# Fitting a minibinder to a MarR family regulator

The surface this binder covers runs along a helix near the target's N-terminus, across the loop that follows, and onto neighbouring helices. The target is a DNA-binding MarR family transcriptional regulator from Paenibacillus, and the binder is a 67-residue protein with three helices.

Target sequence: MDSKDKIFRQMVSHIAASHQLHYDMTKGMPMDDITPLQYEILEFLTVKQPITLSEISECKGISMPNTSREIRKLTEKGLCEKVEDPEDRRKQYIRLSALGKEKMGMAFGHMRQLFLQQIEHVPEADLARISEALEVLEATIFRANS

Starting binder: SPMEAEVFKDLMRGGFPGFGVDEKLLKKYREAFKKLVDALASGKATDEELQKLLDEYRRLRQEVFSQ

Co-folded model of the target and the binder:
């Protein structure tokens, strides 16, 4: 296994670790009126809005009928809204409403607090090395071809 | 390989809900995810092995995220 393929395999494991971290940061979050699937959609919208139903469906791996149904439910709850493309009225984009942004802001605050607790006892020297490693990743593997 | 690329794409979509799911079901889902990750990360799994693990992962994911 060459060094580049080895790094690819390590990235697979890193992705898995990041999902575990996300789980730890969302565990016990008070979202009683929202299903796990609805939360996934809201979280995705937080970083990707405005986007179409088909983009949500493809990126999250949810069928178009199920995506449409969940967006309708979220819209009825006042958490999402549809916006028409002024250039093509047949294109409808989905975004967070003001209430949706507020709810997701609280969720992010909860996750941030749990993350800070998880690294509370990490020695300062290790924090510095983590920051340096993240800078290397941002300059190489995570560099966009934009 | 095309099979490895398909698995990787599904792993990028992954996530474990922190609420609203039966604990036994969530445990099975997380175990299936781990098996799929370990197989892909090893670089030694056959396409047949990856397909079996992917099918089980997708089945459990659907159960976790369905109403």
């Amino acid at each position: 296994m060459d060094s580049k393929d080895k790094i690819f395999r390590q990235m697979v494991s890193h992705i898995a670790a990041s999902h575990q971290l996300h789980y730890d940061m969302t565990k016990g979050m008070p979202m009683d009126d929202i299903t796990p699937l609805q939360y996934e959609i809201l979280e995705f919208l937080t970083v990707k809005q405005p986007i179409t139903l088909s983009e949500i469906s493809e990126c999250k791996g949810i069928s178009m009928p199920n995506t449409s149904r969940e967006i309708r439910k979220l819209t009825e709850k006042g958490l999402c809204e549809k916006v028409e493309d002024p250039e093509d009225r047949r294109k409808q984009y989905i975004r967070l409403s003001a209430l949706g942004k507020e709810k997701m802001g609280m969720a992010f605050g909860h996750m941030r607090q749990l993350f800070l607790q998880q690294i509370e006892h990490v020695p300062e020297a290790d924090l510095a090395r983590i920051s340096e490693a993240l800078e290397v990743l941002e300059a190489t593997i995570f560099r966009a071809n934009s | 390989s095309p099979m490895e690329a398909e698995v990787f794409k599904d792993l990028m979509r992954g996530g474990f809900p922190g609420f609203g799911v039966d604990e036994k079901l969530l445990k099975k889902y997380r175990e299936a995810f781990k098996k799929l990750v370990d197989a892909l990360a090893s670089g030694k799994a056959t396409d047949e092995e990856l397909q079996k693990l992917l099918d089980e992962y997708r089945r459990l994911r659907q159960e976790v995220f369905s109403q």

All structures and outcomes here are computed predictions, and none is measured. Each step makes one or more swaps in the template, the best design so far, and is compared with it.

## 1. Position 13

What does leucine in place of Arg13 do in the binder's first helix? Predicted binding is about the same, so the template stays. Arginine hydrogen-bonds to the backbone of target Glu58 and rests against Gly61. Leucine cannot make that bond, but lies against target Lys60 and Gly61. The bond seems dispensable, or the new packing compensates for it.

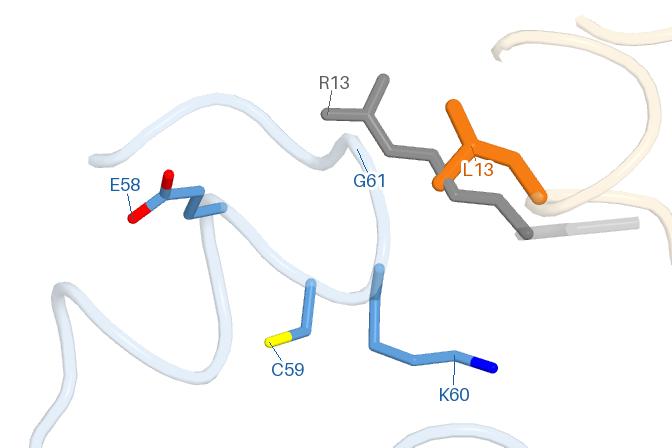
Leucine in place of Arg13 beside target Glu58, Lys60 and Gly61, with the old side chain gray, the new one orange and target residues blue. Here and below, any dashes link polar atoms that lie close in one sampled model; the text goes by what most predictions agree on, which may be fewer bonds.

## 2. Positions 30 and 61

How does the binder fare with tryptophan in place of both Arg30 and Arg61? It underperforms in silico. In helix 2, Arg30 hydrogen-bonds to target Gln20 and leans on Tyr23; tryptophan keeps Tyr23 and reaches His19 but loses the bond. Trp61, in helix 3, only grazes the target. Binder Gly14 and Phe16 also lose hold of target His19, perhaps through crowding, though neither swap is tested alone.

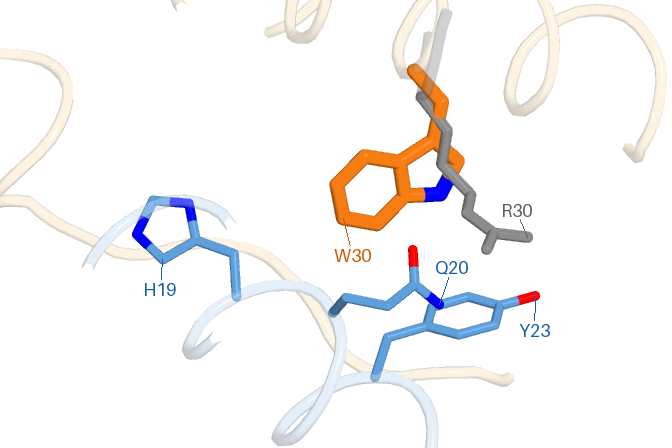
Tryptophan in place of Arg30, with target His19, Gln20 and Tyr23.

## 3. Position 8

Can histidine stand in place of Phe8 in the binder's first helix? The modelled interaction gets weaker. Phenylalanine nestles against the target's own Phe8, Val12 and Ile15, whereas histidine merely brushes the latter two. A smaller, more polar ring probably suits this hydrophobic patch less well, even though other binder residues gain contacts there.

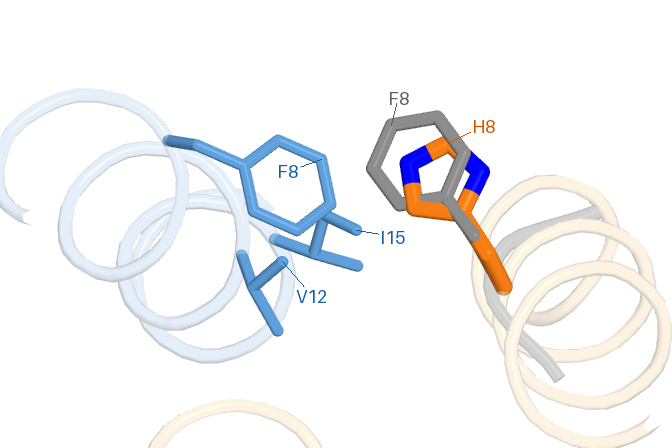
Histidine in place of binder Phe8, with target Phe8, Val12 and Ile15.

## 4. Position 18

What about valine in place of Gly18, in the loop after the binder's first helix? This design is predicted to bind worse. Glycine makes a backbone-to-backbone hydrogen bond with target Gly28. Valine trades it for contact with target Tyr23, Thr26 and Lys27, and binder Arg13 loses its contacts too. A branched side chain may keep the two backbones from approaching closely.

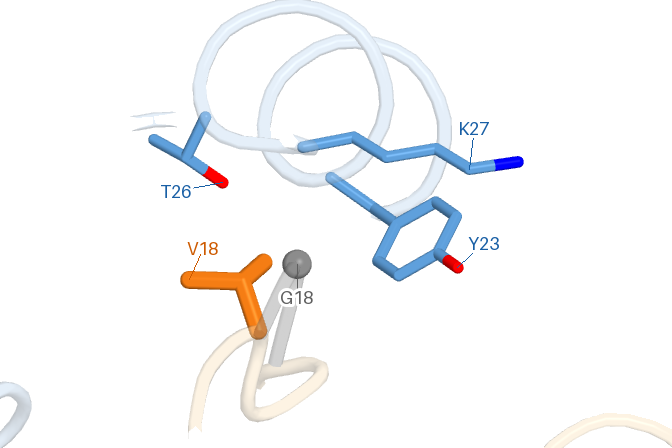
Valine in place of Gly18, with target Tyr23, Thr26 and Lys27.

## 5. Position 20

Further along the loop, what comes of aspartate in place of Gly20? Predicted binding is weaker. Glycine hardly reaches target Pro36, while aspartate sits against it, so the contacts alone do not explain the decline. A charge beside a nonpolar ring may be costly, or the loop may need glycine's flexibility.

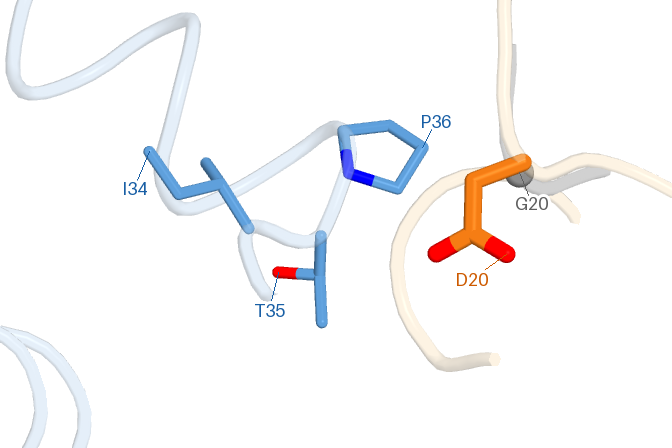
Aspartate in place of Gly20, with target Ile34, Thr35 and Pro36.

## 6. Position 19

Does it matter if the loop carries leucine in place of Phe19? It does: the variant underperforms in silico. Phenylalanine spans target Met31, Pro36 and Tyr39, and leucine retains only Tyr39. Binder Arg13 also loses its hydrogen bond. Both side chains are hydrophobic, so the difference probably lies in the reach and flat shape of the ring.

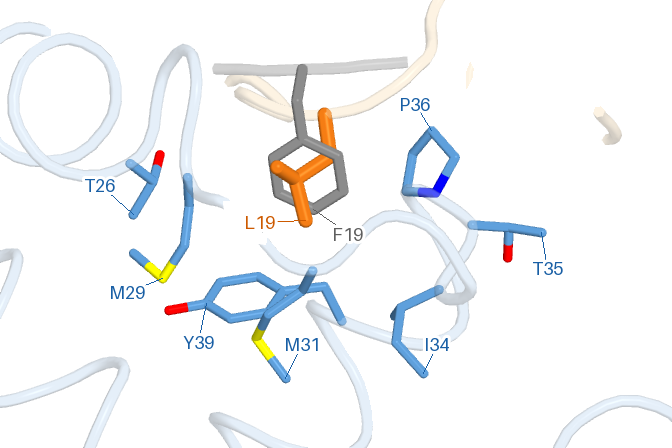
Leucine in place of Phe19, with target residues including Met31, Pro36 and Tyr39.

## 7. Positions 13 and 37

What follows from tyrosine in place of Arg13 and leucine in place of Val37? The modelled interaction gets much weaker. Tyr13 exchanges arginine's contacts for target Cys59. In helix 2, Leu37 meets target Val12 and Ile15 instead of Ala16, and the salt bridge from binder Glu4 to target Arg9 disappears. Since step 1 tolerates losing Arg13, added bulk at either position is the likelier cause.

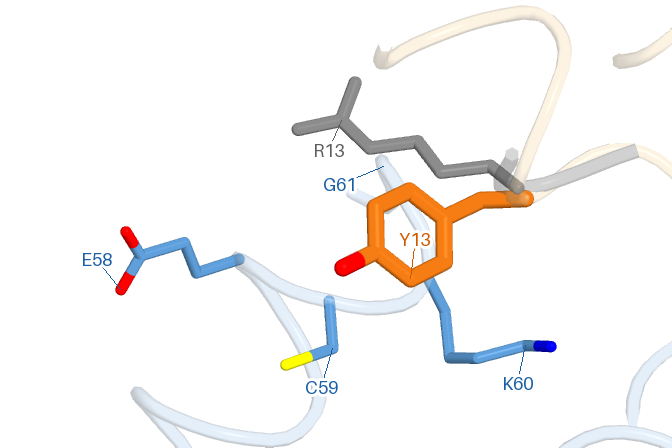
Tyrosine in place of Arg13, with target Glu58, Cys59, Lys60 and Gly61.

## 8. Positions 14, 30 and 41

Where do we land with proline in place of Gly14, asparagine in place of Arg30 and proline in place of Ala41? The design is predicted to bind worse. Pro14 lacks glycine's backbone hydrogen bond to target His19, and the shorter Asn30 lets go of target Gln20 and Tyr23. Pro41 keeps target Val12 and adds Arg9, but binder Glu4's salt bridge is lost. Proline restricts the backbone and can strain a helix, though any of the swaps could be responsible.

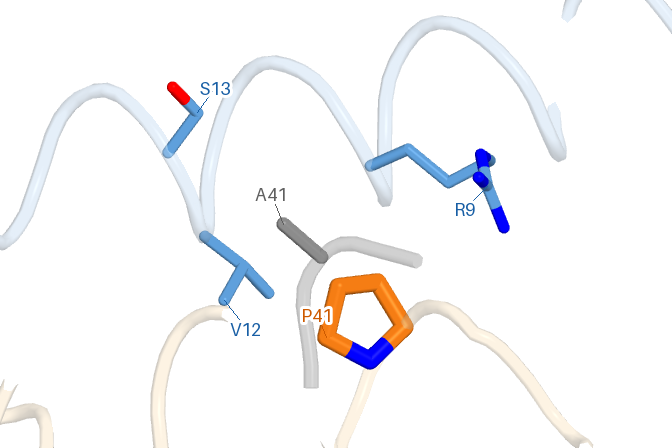
Proline in place of Ala41, with target Arg9, Val12 and Ser13.

## 9. Position 34

And histidine in place of Lys34, in helix 2? It outperforms the template in silico and is carried forward. Lysine has no lasting contact with the target, while histidine lightly touches target Gln20. A compact polar ring may suit that amide better than a long, charged chain, but so faint a contact explains little.

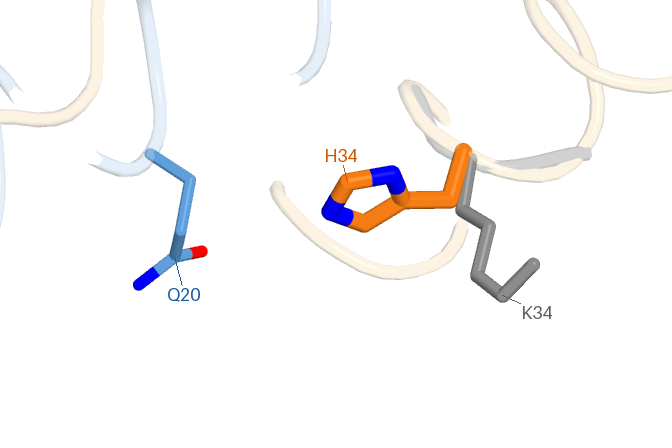
Histidine in place of Lys34, with target Gln20.

## 10. Positions 12, 14 and 26

What changes with isoleucine in place of Met12, serine in place of Gly14 and aspartate in place of Leu26? Predicted binding holds about level, and the template is kept. Ile12 still meets target Ile15, and Ser14 preserves the backbone bond to target His19. In helix 2, Asp26 hydrogen-bonds to target Tyr23 where leucine lay against it, while binder Arg30 loses its bond to target Gln20. Each swap keeps its partner, which may explain the tolerance.

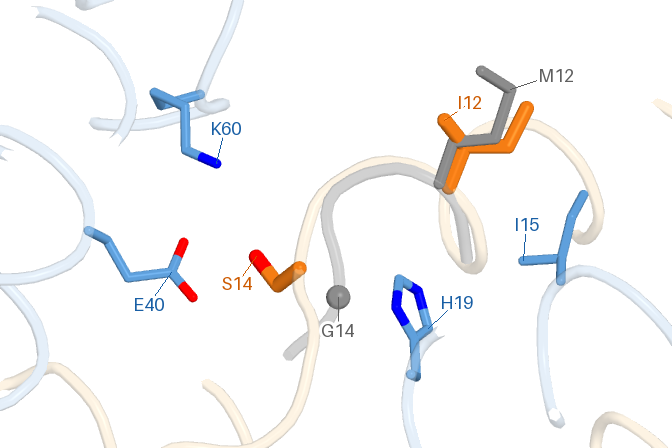
Isoleucine in place of Met12 and serine in place of Gly14, with target Ile15, His19, Glu40 and Lys60.

## 11. Positions 18 and 40

What if valine in place of Gly18 comes with isoleucine in place of Leu40? Predicted binding is far weaker. Val18 again gives up the bond to target Gly28. In helix 2, Ile40 keeps leucine's contacts with target Arg9 and Val12 and adds Phe8, but binder Ala41 comes away from target Val12. The decline exceeds that in step 4, so isoleucine's branching near the backbone may add a cost, although the templates differ.

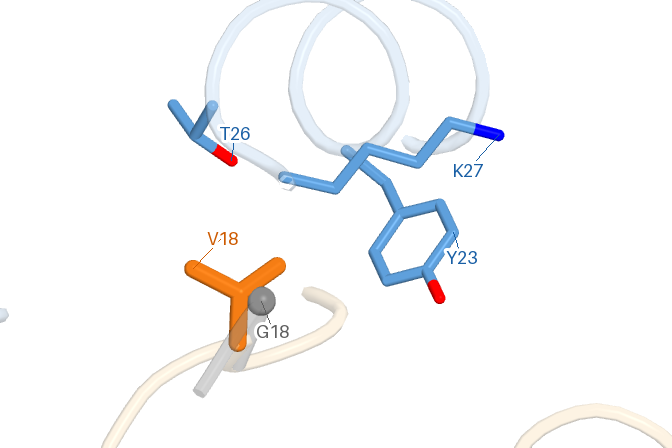
Valine in place of Gly18, with target Tyr23, Thr26 and Lys27.

## 12. Position 33

How does helix 2 take glutamine in place of Phe33? The design underperforms in silico by a wide margin. Phenylalanine covers target Ala16 and His19; glutamine touches only His19, and binder Phe16 loses its own contact with that histidine. A flexible polar chain is probably a poor substitute for a broad ring over alanine's methyl group.

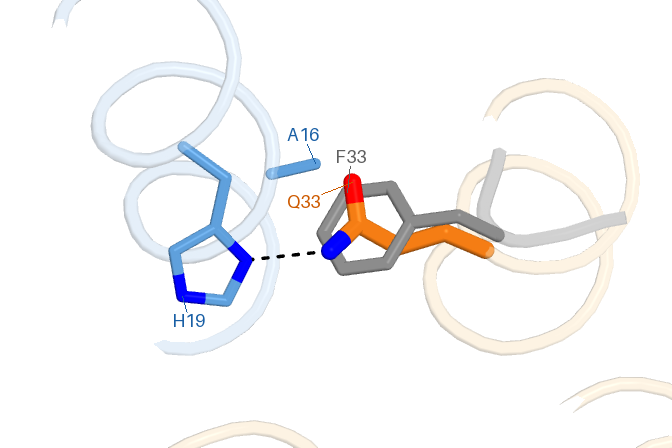
Glutamine in place of Phe33, with target Ala16 and His19.

## 13. Positions 33 and 65

What is the effect of tyrosine in place of Phe33 with tryptophan in place of Phe65? The modelled interaction gets stronger, and both swaps enter the template. Tyr33 keeps a ring on target Ala16, though contact with His19 lapses. In helix 3, Trp65 covers the same target residues as phenylalanine, Pro36, Leu37 and Glu40, perhaps more fully. Binder Met12 gains a backbone hydrogen bond to target His19. The credit belongs to the pair.

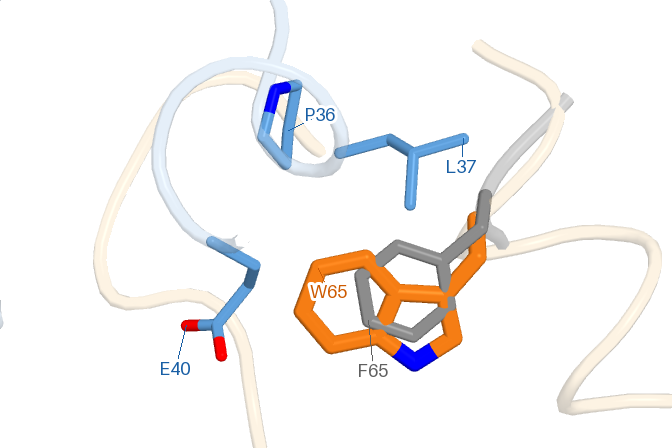
Tryptophan in place of Phe65, with target Pro36, Leu37 and Glu40.

## 14. Position 28

Is anything altered by glutamate in place of Lys28? Predicted binding is essentially unchanged, and lysine stays. Neither side chain makes steady contact with the target from this part of helix 2, which is probably why reversing the charge matters so little.

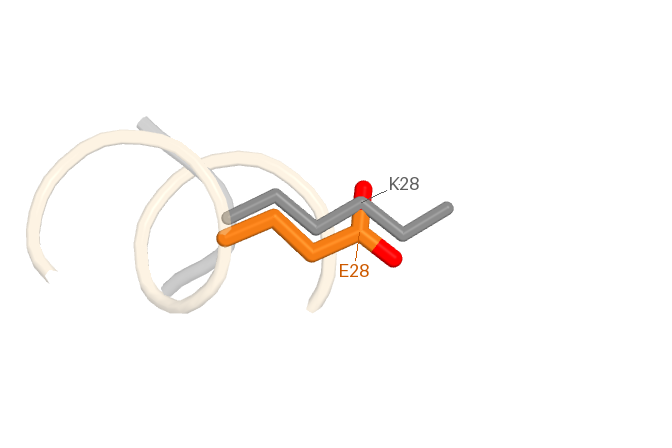
Glutamate in place of Lys28, with no target residue near enough to draw.

## 15. Positions 16, 19 and 41

What do we get from tryptophan in place of Phe16, tyrosine in place of Phe19 and glycine in place of Ala41? This design is predicted to bind much worse. In the loop, Trp16 keeps target His19, Gln20 and Tyr23, while Tyr19 adds hydrogen bonds to the backbone of target Ile34 and Thr35. But Gly41 loses target Val12, binder Leu26 and Arg30 leave target Tyr23, and binder Glu4's salt bridge breaks. Larger rings may displace helix 2, or glycine may loosen it.

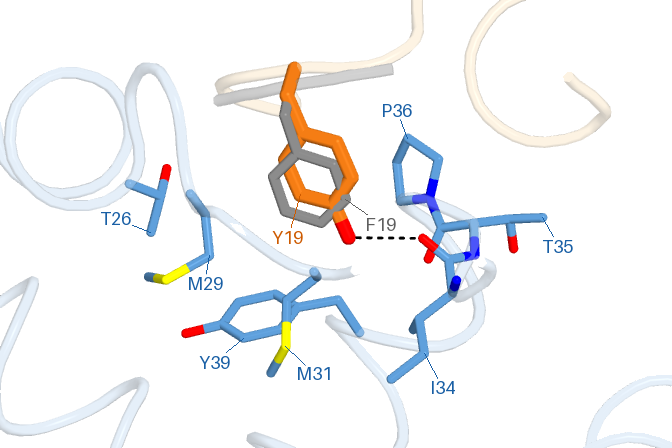
Tyrosine in place of Phe19, with target residues including Met31, Ile34, Thr35, Pro36 and Tyr39.

## 16. Positions 37, 61 and 62

How about alanine in place of Val37, tyrosine in place of Arg61 and glutamate in place of Gln62? Predicted binding is stronger, and all three are carried forward. Valine rests on target Ala16, whereas alanine just skims it and Val12. Positions 61 and 62 have no steady contact before or after. Binder His34 gains a hydrogen bond to target Gln20, while binder Arg13 and Gly14 lose theirs. Less bulk at 37 may let helix 2 settle, which would fit step 7, but no swap is isolated.

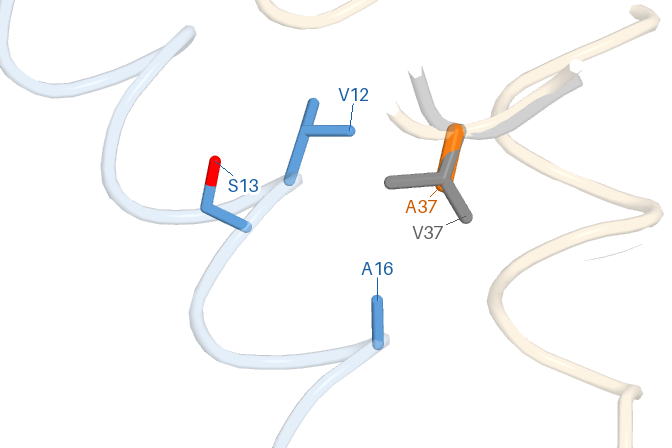
Alanine in place of Val37, with target Val12, Ser13 and Ala16.

## 17. Positions 14, 19 and 26

What happens with alanine in place of Gly14, valine in place of Phe19 and tyrosine in place of Leu26? The modelled interaction gets weaker, so the template stands. Ala14 still only grazes target His19, and Tyr26 stays on target Tyr23. Val19 keeps target Tyr39 but trades Met31 for Met29 and Ile34. Backbone bonds from binder Met12 to target His19 and from binder Gly18 to target Gly28 give way to others. Losing the ring at 19 may contribute, as in step 6.

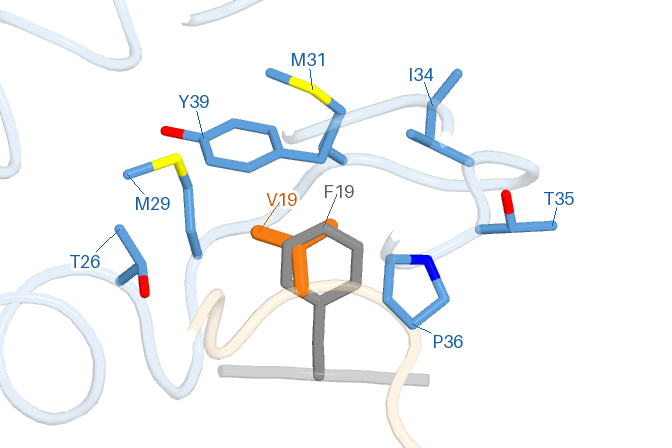
Valine in place of Phe19, with target residues including Met29, Met31, Ile34 and Tyr39.

## What this target wants

The best design comes from step 16 and carries Tyr33, His34, Ala37, Tyr61, Glu62 and Trp65. It is predicted to bind far better than the starting binder, with a confidently modelled interface.

Final binder: SPMEAEVFKDLMRGGFPGFGVDEKLLKKYREAYHKLADALASGKATDEELQKLLDEYRRLYEEVWSQ

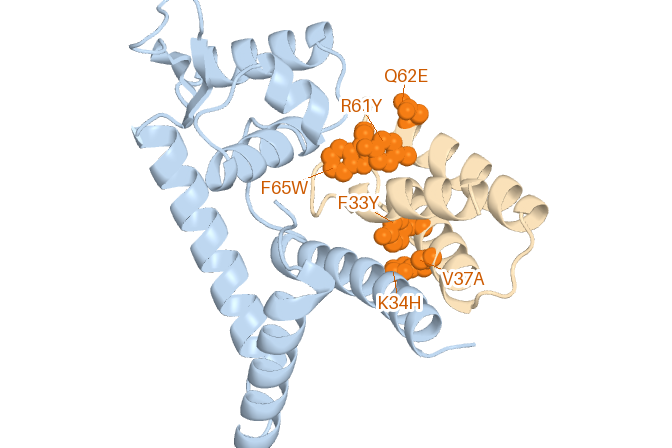
The whole final complex, with the target pale blue, the binder pale orange and side chains that differ from the start as orange spheres.

The predictions favor aromatic rings on the target's nonpolar patches: binder Phe8 against target Phe8, Val12 and Ile15; binder Phe19 against target Met31 and Tyr39; and phenylalanine or tyrosine at 33 over target Ala16 and His19. The best design also sets binder Phe16 along target His19, Gln20 and Tyr23, and binder Trp65 over target Pro36, Leu37 and Glu40.

Around these rings, they favor glycine at binder positions 18 and 20, histidine at 34 facing target Gln20 and, less certainly, a small residue at 37. Binder Leu40 and Ala41 remain against target Val12, and binder Glu4 pairs with target Arg9. Binder positions 13 and 28 each tolerate a very different side chain.

The predictions argue against polar replacements for the rings at 8 and 33, smaller aliphatic residues at 19, valine at 18 and aspartate at 20. They also give no reason to chase extra contacts for their own sake, since several designs that gain them are predicted to bind worse.